Editing a nanobody against an actinomycete carrier domain-containing protein

A lone lysine stood out among the acidic and hydrophobic residues of one site on the target, a carrier domain-containing protein from Actinomycetes. The sequence used may represent a single domain.

Target sequence: MTSSVHSQDVREFVLSTLATEMNVPIDRDSLTDDSPIGTSGIDLESLSLVELTLRLERQFEVKIPDSDIEAIGAMTLGQLVDDIVRRRAAA

Starting nanobody (VHH): EVQLVESGGGVVQPGGSLRLSCAASGFTISKASLYWYRQAAGIERELIASISPSGTANYVDSVKGRFTISRDNSENTMYLQMNSLRAEDTGLYYCAARDSSGYGDDPGLFYWGQGTLVTVSS

Predicted structure:
Amino acid sequence: MTSSVHSQDVREFVLSTLATEMNVPIDRDSLTDDSPIGTSGIDLESLSLVELTLRLERQFEVKIPDSDIEAIGAMTLGQLVDDIVRRRAAA
Amino acid sequence: EVQLVESGGGVVQPGGSLRLSCAASGFTISKASLYWYRQAAGIERELIASISPSGTANYVDSVKGRFTISRDNSENTMYLQMNSLRAEDTGLYYCAARDSSGYGDDPGLFYWGQGTLVTVSS
Repeated sequence: MTSSVHSQDVREFVLSTLATEMNVPIDRDSLTDDSPIGTSGIDLESLSLVELTLRLERQFEVKIPDSDIEAIGAMTLGQLVDDIVRRRAAA
Repeated sequence: EVQLVESGGGVVQPGGSLRLSCAASGFTISKASLYWYRQAAGIERELIASISPSGTANYVDSVKGRFTISRDNSENTMYLQMNSLRAEDTGLYYCAARDSSGYGDDPGLFYWGQGTLVTVSS
């Protein structure tokens, strides 16, 4: 298996996927690792969250069970990035 | 071998209805997450609906209240009931499945159908 995935790679993939592939309005200048994925932050709709997790699963070869999606929706951007890195290291 | 085969596409007038079917073979859908995607000309494929193995459904806002995703595990088939169709709904509709038998083994197992064309025009 591939050894590691860097936080910067995950963060860039998330932001570019939201902005470019999913057409979610993203203000990169105002976003920080403390920005919520959900309400009062990026504010992803539930189906957008499903799509983002599927893309993360495929891109980084990690397992994100459907039961985890609600918890991911409650994360900040930084928490999500760290979670993907953790999942990849555990694979 | 795993196959997903869509059917039920066609030409329909605005305000009309269609029911799309996605018949699966080579795996059982009962533990799979299932999805409908739509692709209009010149646009990337868009996820429009999902349904979990437990039956939890999610929809993009543009189809909420008009489209209903459902599954019939005994027929190994997923459906998309499309009501109040609009010209903007025209496109190729794809079903997809994430193989839950590979859940925890290989997260890259994701199957696609060939697509079925829906045309909404007067």

All structures and binding effects here were model predictions, and experiments might show otherwise. Residues are numbered sequentially along each chain, not by an antibody scheme. Each trial edited the template, meaning the best design so far. The first template had no reliable placement on the target.

1. Arg98→Lys, in CDR3, gave a far better predicted binder and became the template. Lys98 formed salt bridges with target Glu57 and Asp66, lay against target Leu54 and hydrogen-bonded to the backbone of target Ile64. Since arginine is also positive, the advantage probably lay in how lysine's smaller charged tip fitted among these groups.

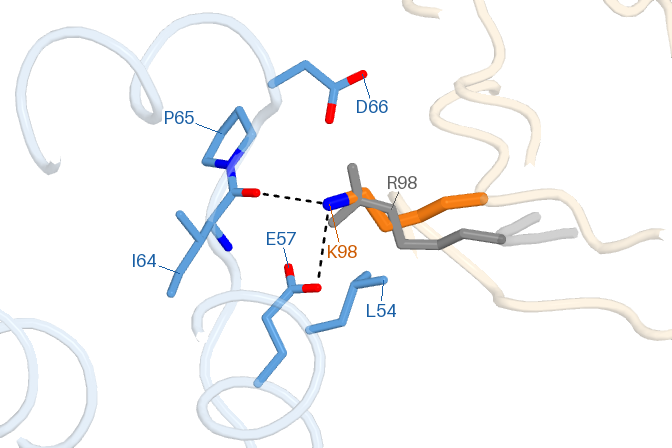
Arg98→Lys is shown with the old side chain in gray, the new one in orange and target residues, including Leu54, Glu57, Ile64 and Asp66, in blue. Throughout, dashed lines are the polar contacts of just the one model drawn; the description keeps to bonds found in a majority of the models.

2. Lys98→Asn/Pro107→Gln was far inferior by the score. The nanobody no longer had a credible position on the target. In CDR3, Pro107 had only grazed target Lys63, so replacing the well-connected lysine with a short, neutral amide was the likelier cause, although the edits were not separated.

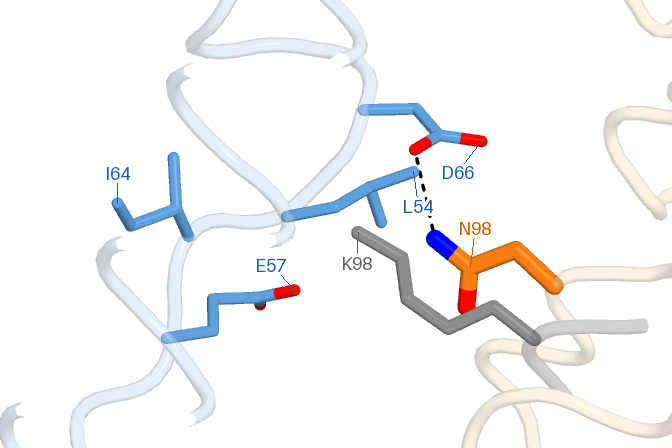
Lys98→Asn is shown with target Leu54, Glu57, Ile64 and Asp66.

3. Tyr59→Phe/Gly108→Tyr produced a better predicted binder, and both edits were kept. Where glycine had made no lasting contact, Tyr108 in CDR3 rested against target Glu57, Arg58 and Glu61 and hydrogen-bonded to the target backbone at Glu57, Glu61 and Val62. In CDR2, Ser52 gained packing against target Asp66 and Asn58 a hydrogen bond to target Ser46, while Tyr35 in CDR1 left target Val50. Either ring at position 59 merely brushed target Leu47, so the contacts pointed to Tyr108 without proving it responsible.

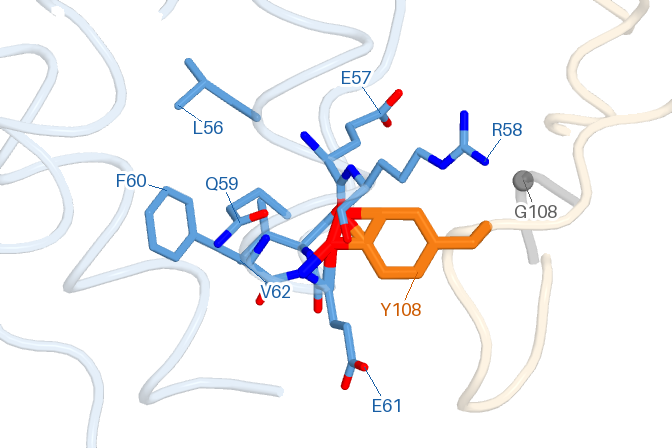
Gly108→Tyr is shown beside target Leu56 through Val62, with the old binder laid onto the new pose.

4. Ser52→Lys/Tyr108→His made a far poorer predicted binder. His108 held none of the tyrosine's contacts, and Lys52 only skimmed target Asp66 and Ile69, despite a charge complementary to the aspartate. Binder Pro53 lost its packing on target Asp66, and binder Asn58 its bond to target Ser46. A new salt bridge from binder Lys64 to target Glu45 and the return of binder Tyr35 to target Val50 did not compensate.

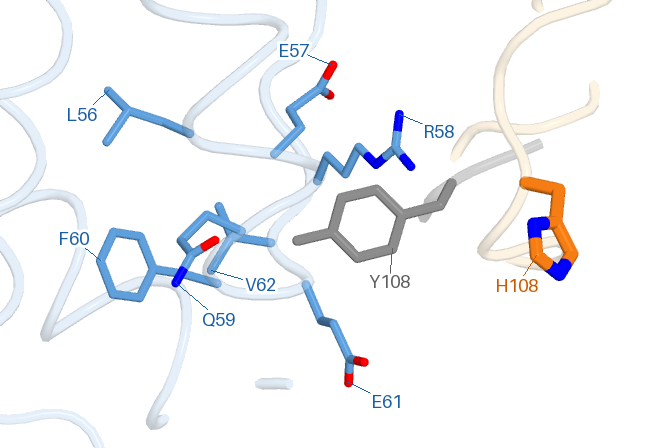
Tyr108→His is shown beside target Leu56 through Val62.

5. Pro53→Arg/Phe59→Asp, both in CDR2, proved inferior by the score. Arg53 exchanged proline's packing on target Asp66 for a backbone hydrogen bond. Binder Lys98 lost its salt bridge to that aspartate, and binder Tyr108 its packing on target Glu57. Asp59 remained at the edge of target Leu47, plausibly a poor neighbor for a carboxylate.

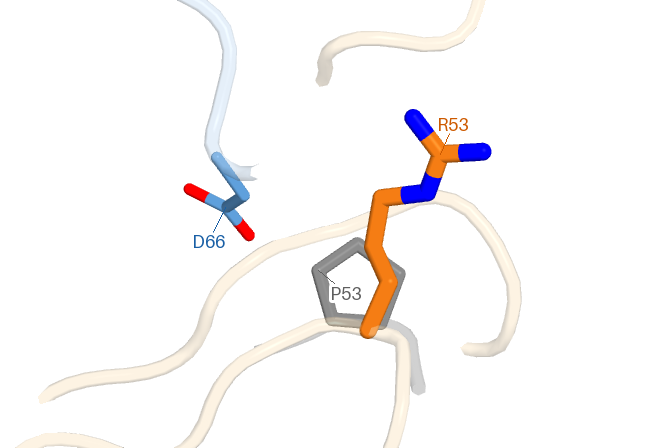
Pro53→Arg is shown with target Asp66.

6. With Ser50→Met/Ser52→Val, also in CDR2, the design was a poorer predicted binder. Met50 settled against target Leu47 and Val50, which serine had scarcely reached, and binder Tyr37 gained packing and a hydrogen bond with target Glu51. However, binder positions 52 and 53 lost their packing on target Asp66, Asn58 its bond to target Ser46, and Lys98 its packing on target Leu54. The added bulk may have created new contacts by displacing more useful ones.

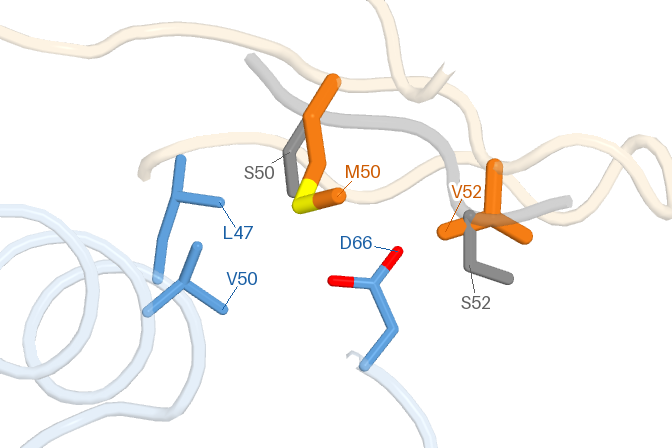
Ser50→Met/Ser52→Val is shown with target Leu47, Val50 and Asp66.

7. Ser52→Gln/Gly102→Ala was about level by the score and was not kept. Gln52 made only glancing contact with target Asp66 and Ile69, and binder Pro53 lost its packing on the aspartate. Position 102 in CDR3 engaged the target with neither residue. Close packing of CDR2 on target Asp66 thus appeared dispensable.

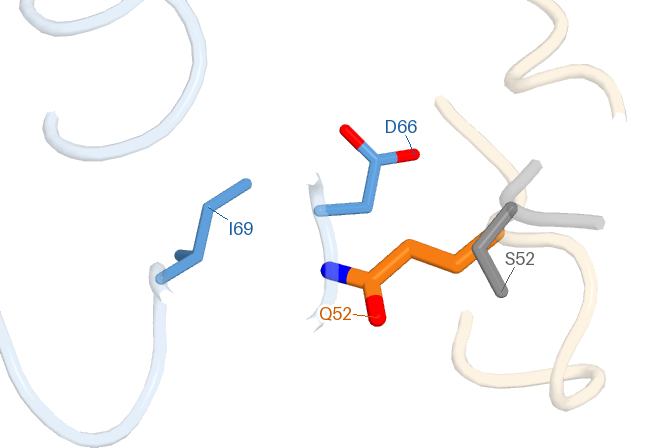
Ser52→Gln is shown with target Asp66 and Ile69.

8. Asp106→Glu, in CDR3, gave a comparable predicted binder, and the template stood. Glu106 made a backbone hydrogen bond to target Lys63, whereas aspartate had lacked a stable partner. An extra hydrogen bond can bring little when it merely replaces one with water.

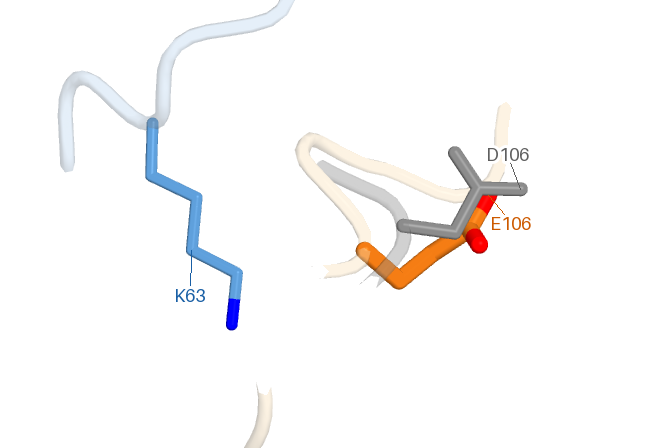
Asp106→Glu is shown with target Lys63.

9. Pro53→Lys/Lys98→Val was far inferior by the score. No dependable arrangement of the complex remained. Valine could supply neither the lysine's salt bridges to target Glu57 and Asp66 nor its bond to the target backbone, and a lysine at binder position 53 evidently did not substitute.

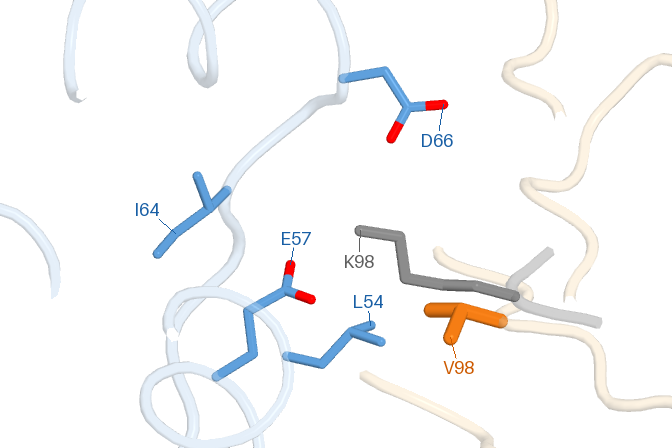
Lys98→Val is shown with target Leu54, Glu57, Ile64 and Asp66.

10. Pro53→Arg alone left the score essentially unchanged and was not adopted. Arg53 touched target Asp66 more lightly than proline had, and binder Lys98 again lost its salt bridge there, apparently at little cost. By comparison, the decline in trial 5 probably came from Asp59, alone or in combination with the arginine.

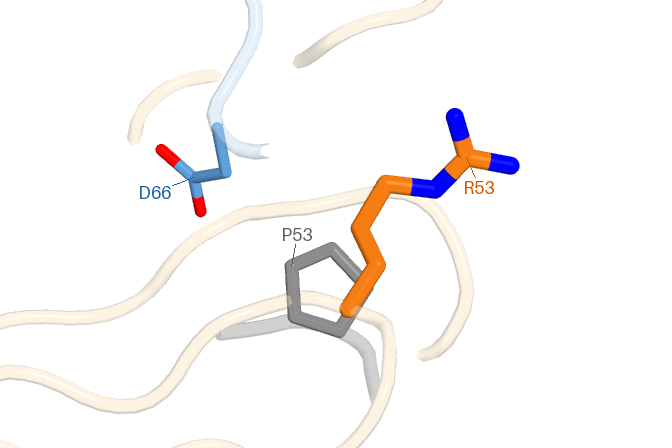
Pro53→Arg is shown beside target Asp66.

11. Pro53→Ser/Gly104→Glu was superior by the score and became the template. In CDR3, Glu104 made a backbone hydrogen bond to target Lys63, which glycine had not engaged, and its negative charge may also have suited that lysine. Ser53 only grazed target Asp66, and binder Lys98 gave up its salt bridge to that residue. Neither edit was tested alone, so the credit belonged to the pair.

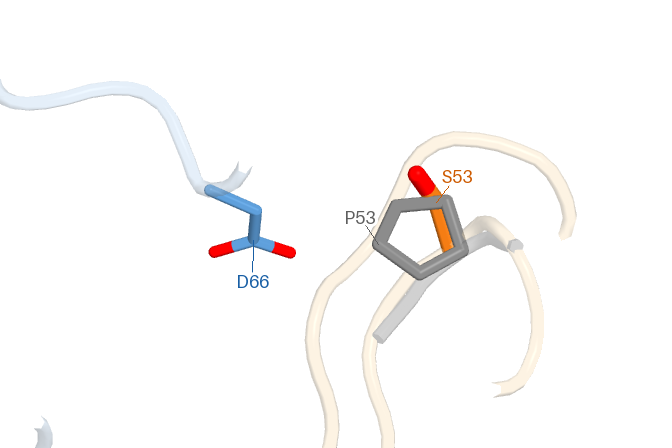
Pro53→Ser is shown with target Asp66.

12. Phe59→Tyr yielded neither a better nor a poorer predicted binder, so phenylalanine stayed. Both rings made marginal contact with target Leu47. The indifference to this reversal supported Tyr108 as the source of the gain in trial 3.

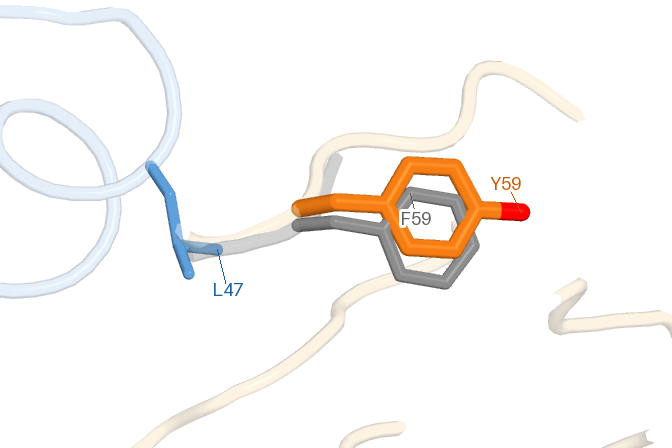
Phe59→Tyr is shown with target Leu47.

13. Ser33→Asn/Tyr108→Asn resulted in a far poorer predicted binder. In the template, Ser33 in CDR1 had hydrogen-bonded to target Asp66 and Tyr108 had lain against target Glu57, but the asparagines hardly reached these partners. Binder Ser52 also lost its packing on target Asp66, and binder Asn58 its bond to target Ser46. Contacts were lost in all three CDRs, and either edit could have been responsible.

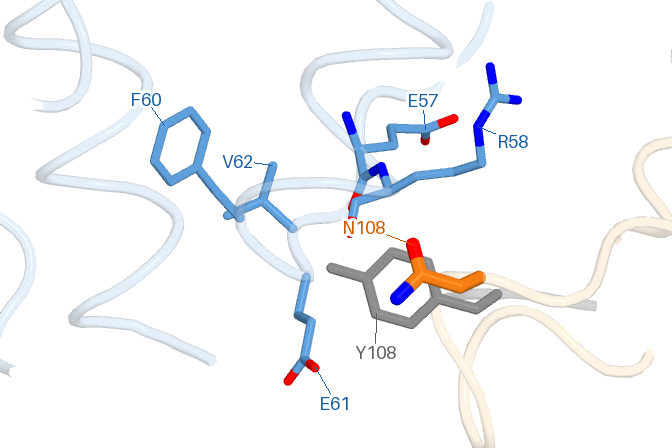
Tyr108→Asn is shown with target Glu57, Arg58, Phe60, Glu61 and Val62.

14. Asn58→Ser/Asp106→Glu was inferior by the score. The shorter Ser58 still lay against target Leu47 but lacked asparagine's packing and hydrogen bond with target Ser46. Glu106 again made a backbone hydrogen bond to target Lys63. Because that edit had been neutral on an earlier template, the loss at position 58 was the more probable cause.

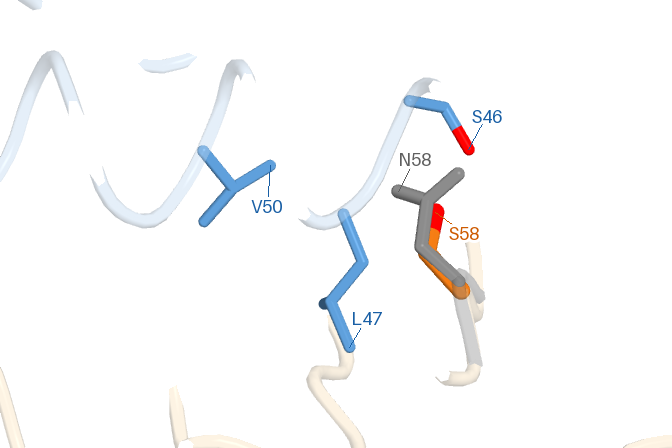
Asn58→Ser is shown with target Ser46, Leu47 and Val50.

15. Asn58→Ser/Lys98→Tyr gave a far poorer predicted binder. It could not be placed on the target with confidence. The complex had survived Ser58 in trial 14, which implicated Tyr98, a bulky, neutral residue unable to form the salt bridge with target Glu57.

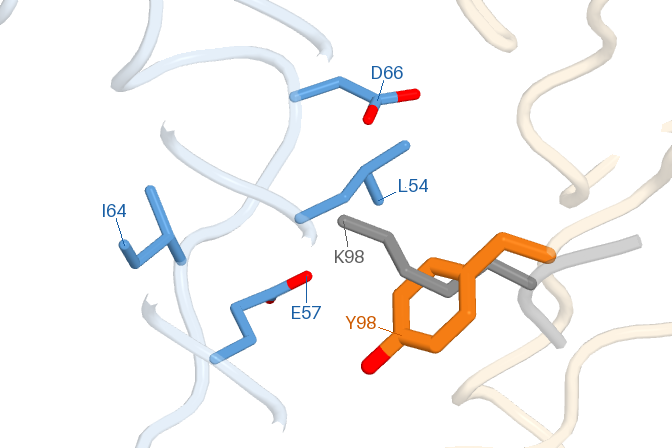
Lys98→Tyr is shown with target Leu54, Glu57, Ile64 and Asp66.

16. Ser53→Thr/Phe59→Tyr roughly matched the template by the score and was not retained. Thr53 turned a faint contact with target Asp66 into a backbone hydrogen bond, while Tyr59 stayed at the fringe of target Leu47. The contacts did not explain why the added bond brought no benefit.

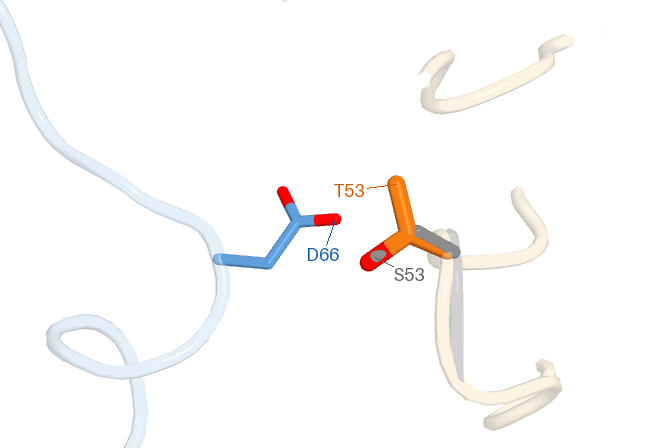
Ser53→Thr is shown with target Asp66.

The best design came from trial 11 and carried Pro53→Ser/Tyr59→Phe/Arg98→Lys/Gly104→Glu/Gly108→Tyr. It was a far better predicted binder than the starting nanobody, with an interface modelled at moderate confidence.

Final sequence: EVQLVESGGGVVQPGGSLRLSCAASGFTISKASLYWYRQAAGIERELIASISSSGTANFVDSVKGRFTISRDNSENTMYLQMNSLRAEDTGLYYCAAKDSSGYEDDPYLFYWGQGTLVTVSS

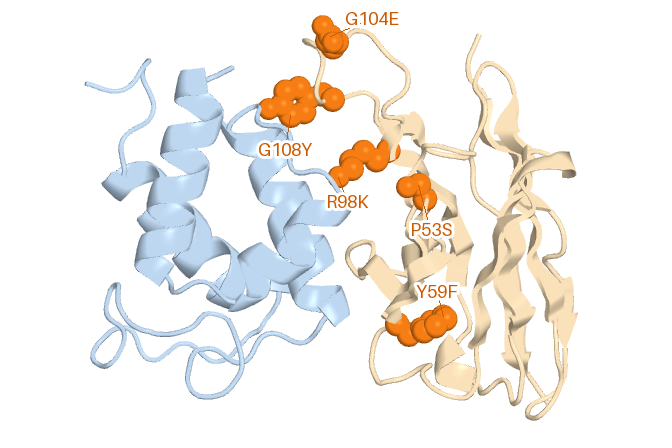
The final complex is shown with the target in pale blue, the binder in pale orange and the side chains that differ from the start as orange spheres.

Above all, the predictions favored lysine at binder position 98, where it paired with target Glu57, lay against target Leu54 and bonded to the backbone of target Ile64. They also favored tyrosine at binder position 108 against target Glu57, and asparagine at 58 to reach target Ser46. Small polar binder residues, Ser33 and Ser52, met target Asp66, while binder Tyr35 and framework Leu47 covered target Leu54 and Leu47, respectively. Binder Glu104, beside target Lys63, was favored together with Ser53. Binder position 53 tolerated several side chains, and 59 accepted either phenylalanine or tyrosine.

The predictions argued against replacing binder Lys98, even with arginine. On the less direct evidence of paired edits, they also disfavored histidine or asparagine at 108, serine at 58, aspartate at 59 and added hydrophobic bulk at 50 and 52 together. Although the site was acidic, extra positive charge at binder position 52 or 53 brought no predicted gain, which suggested that the placement of a charge mattered more than the amount.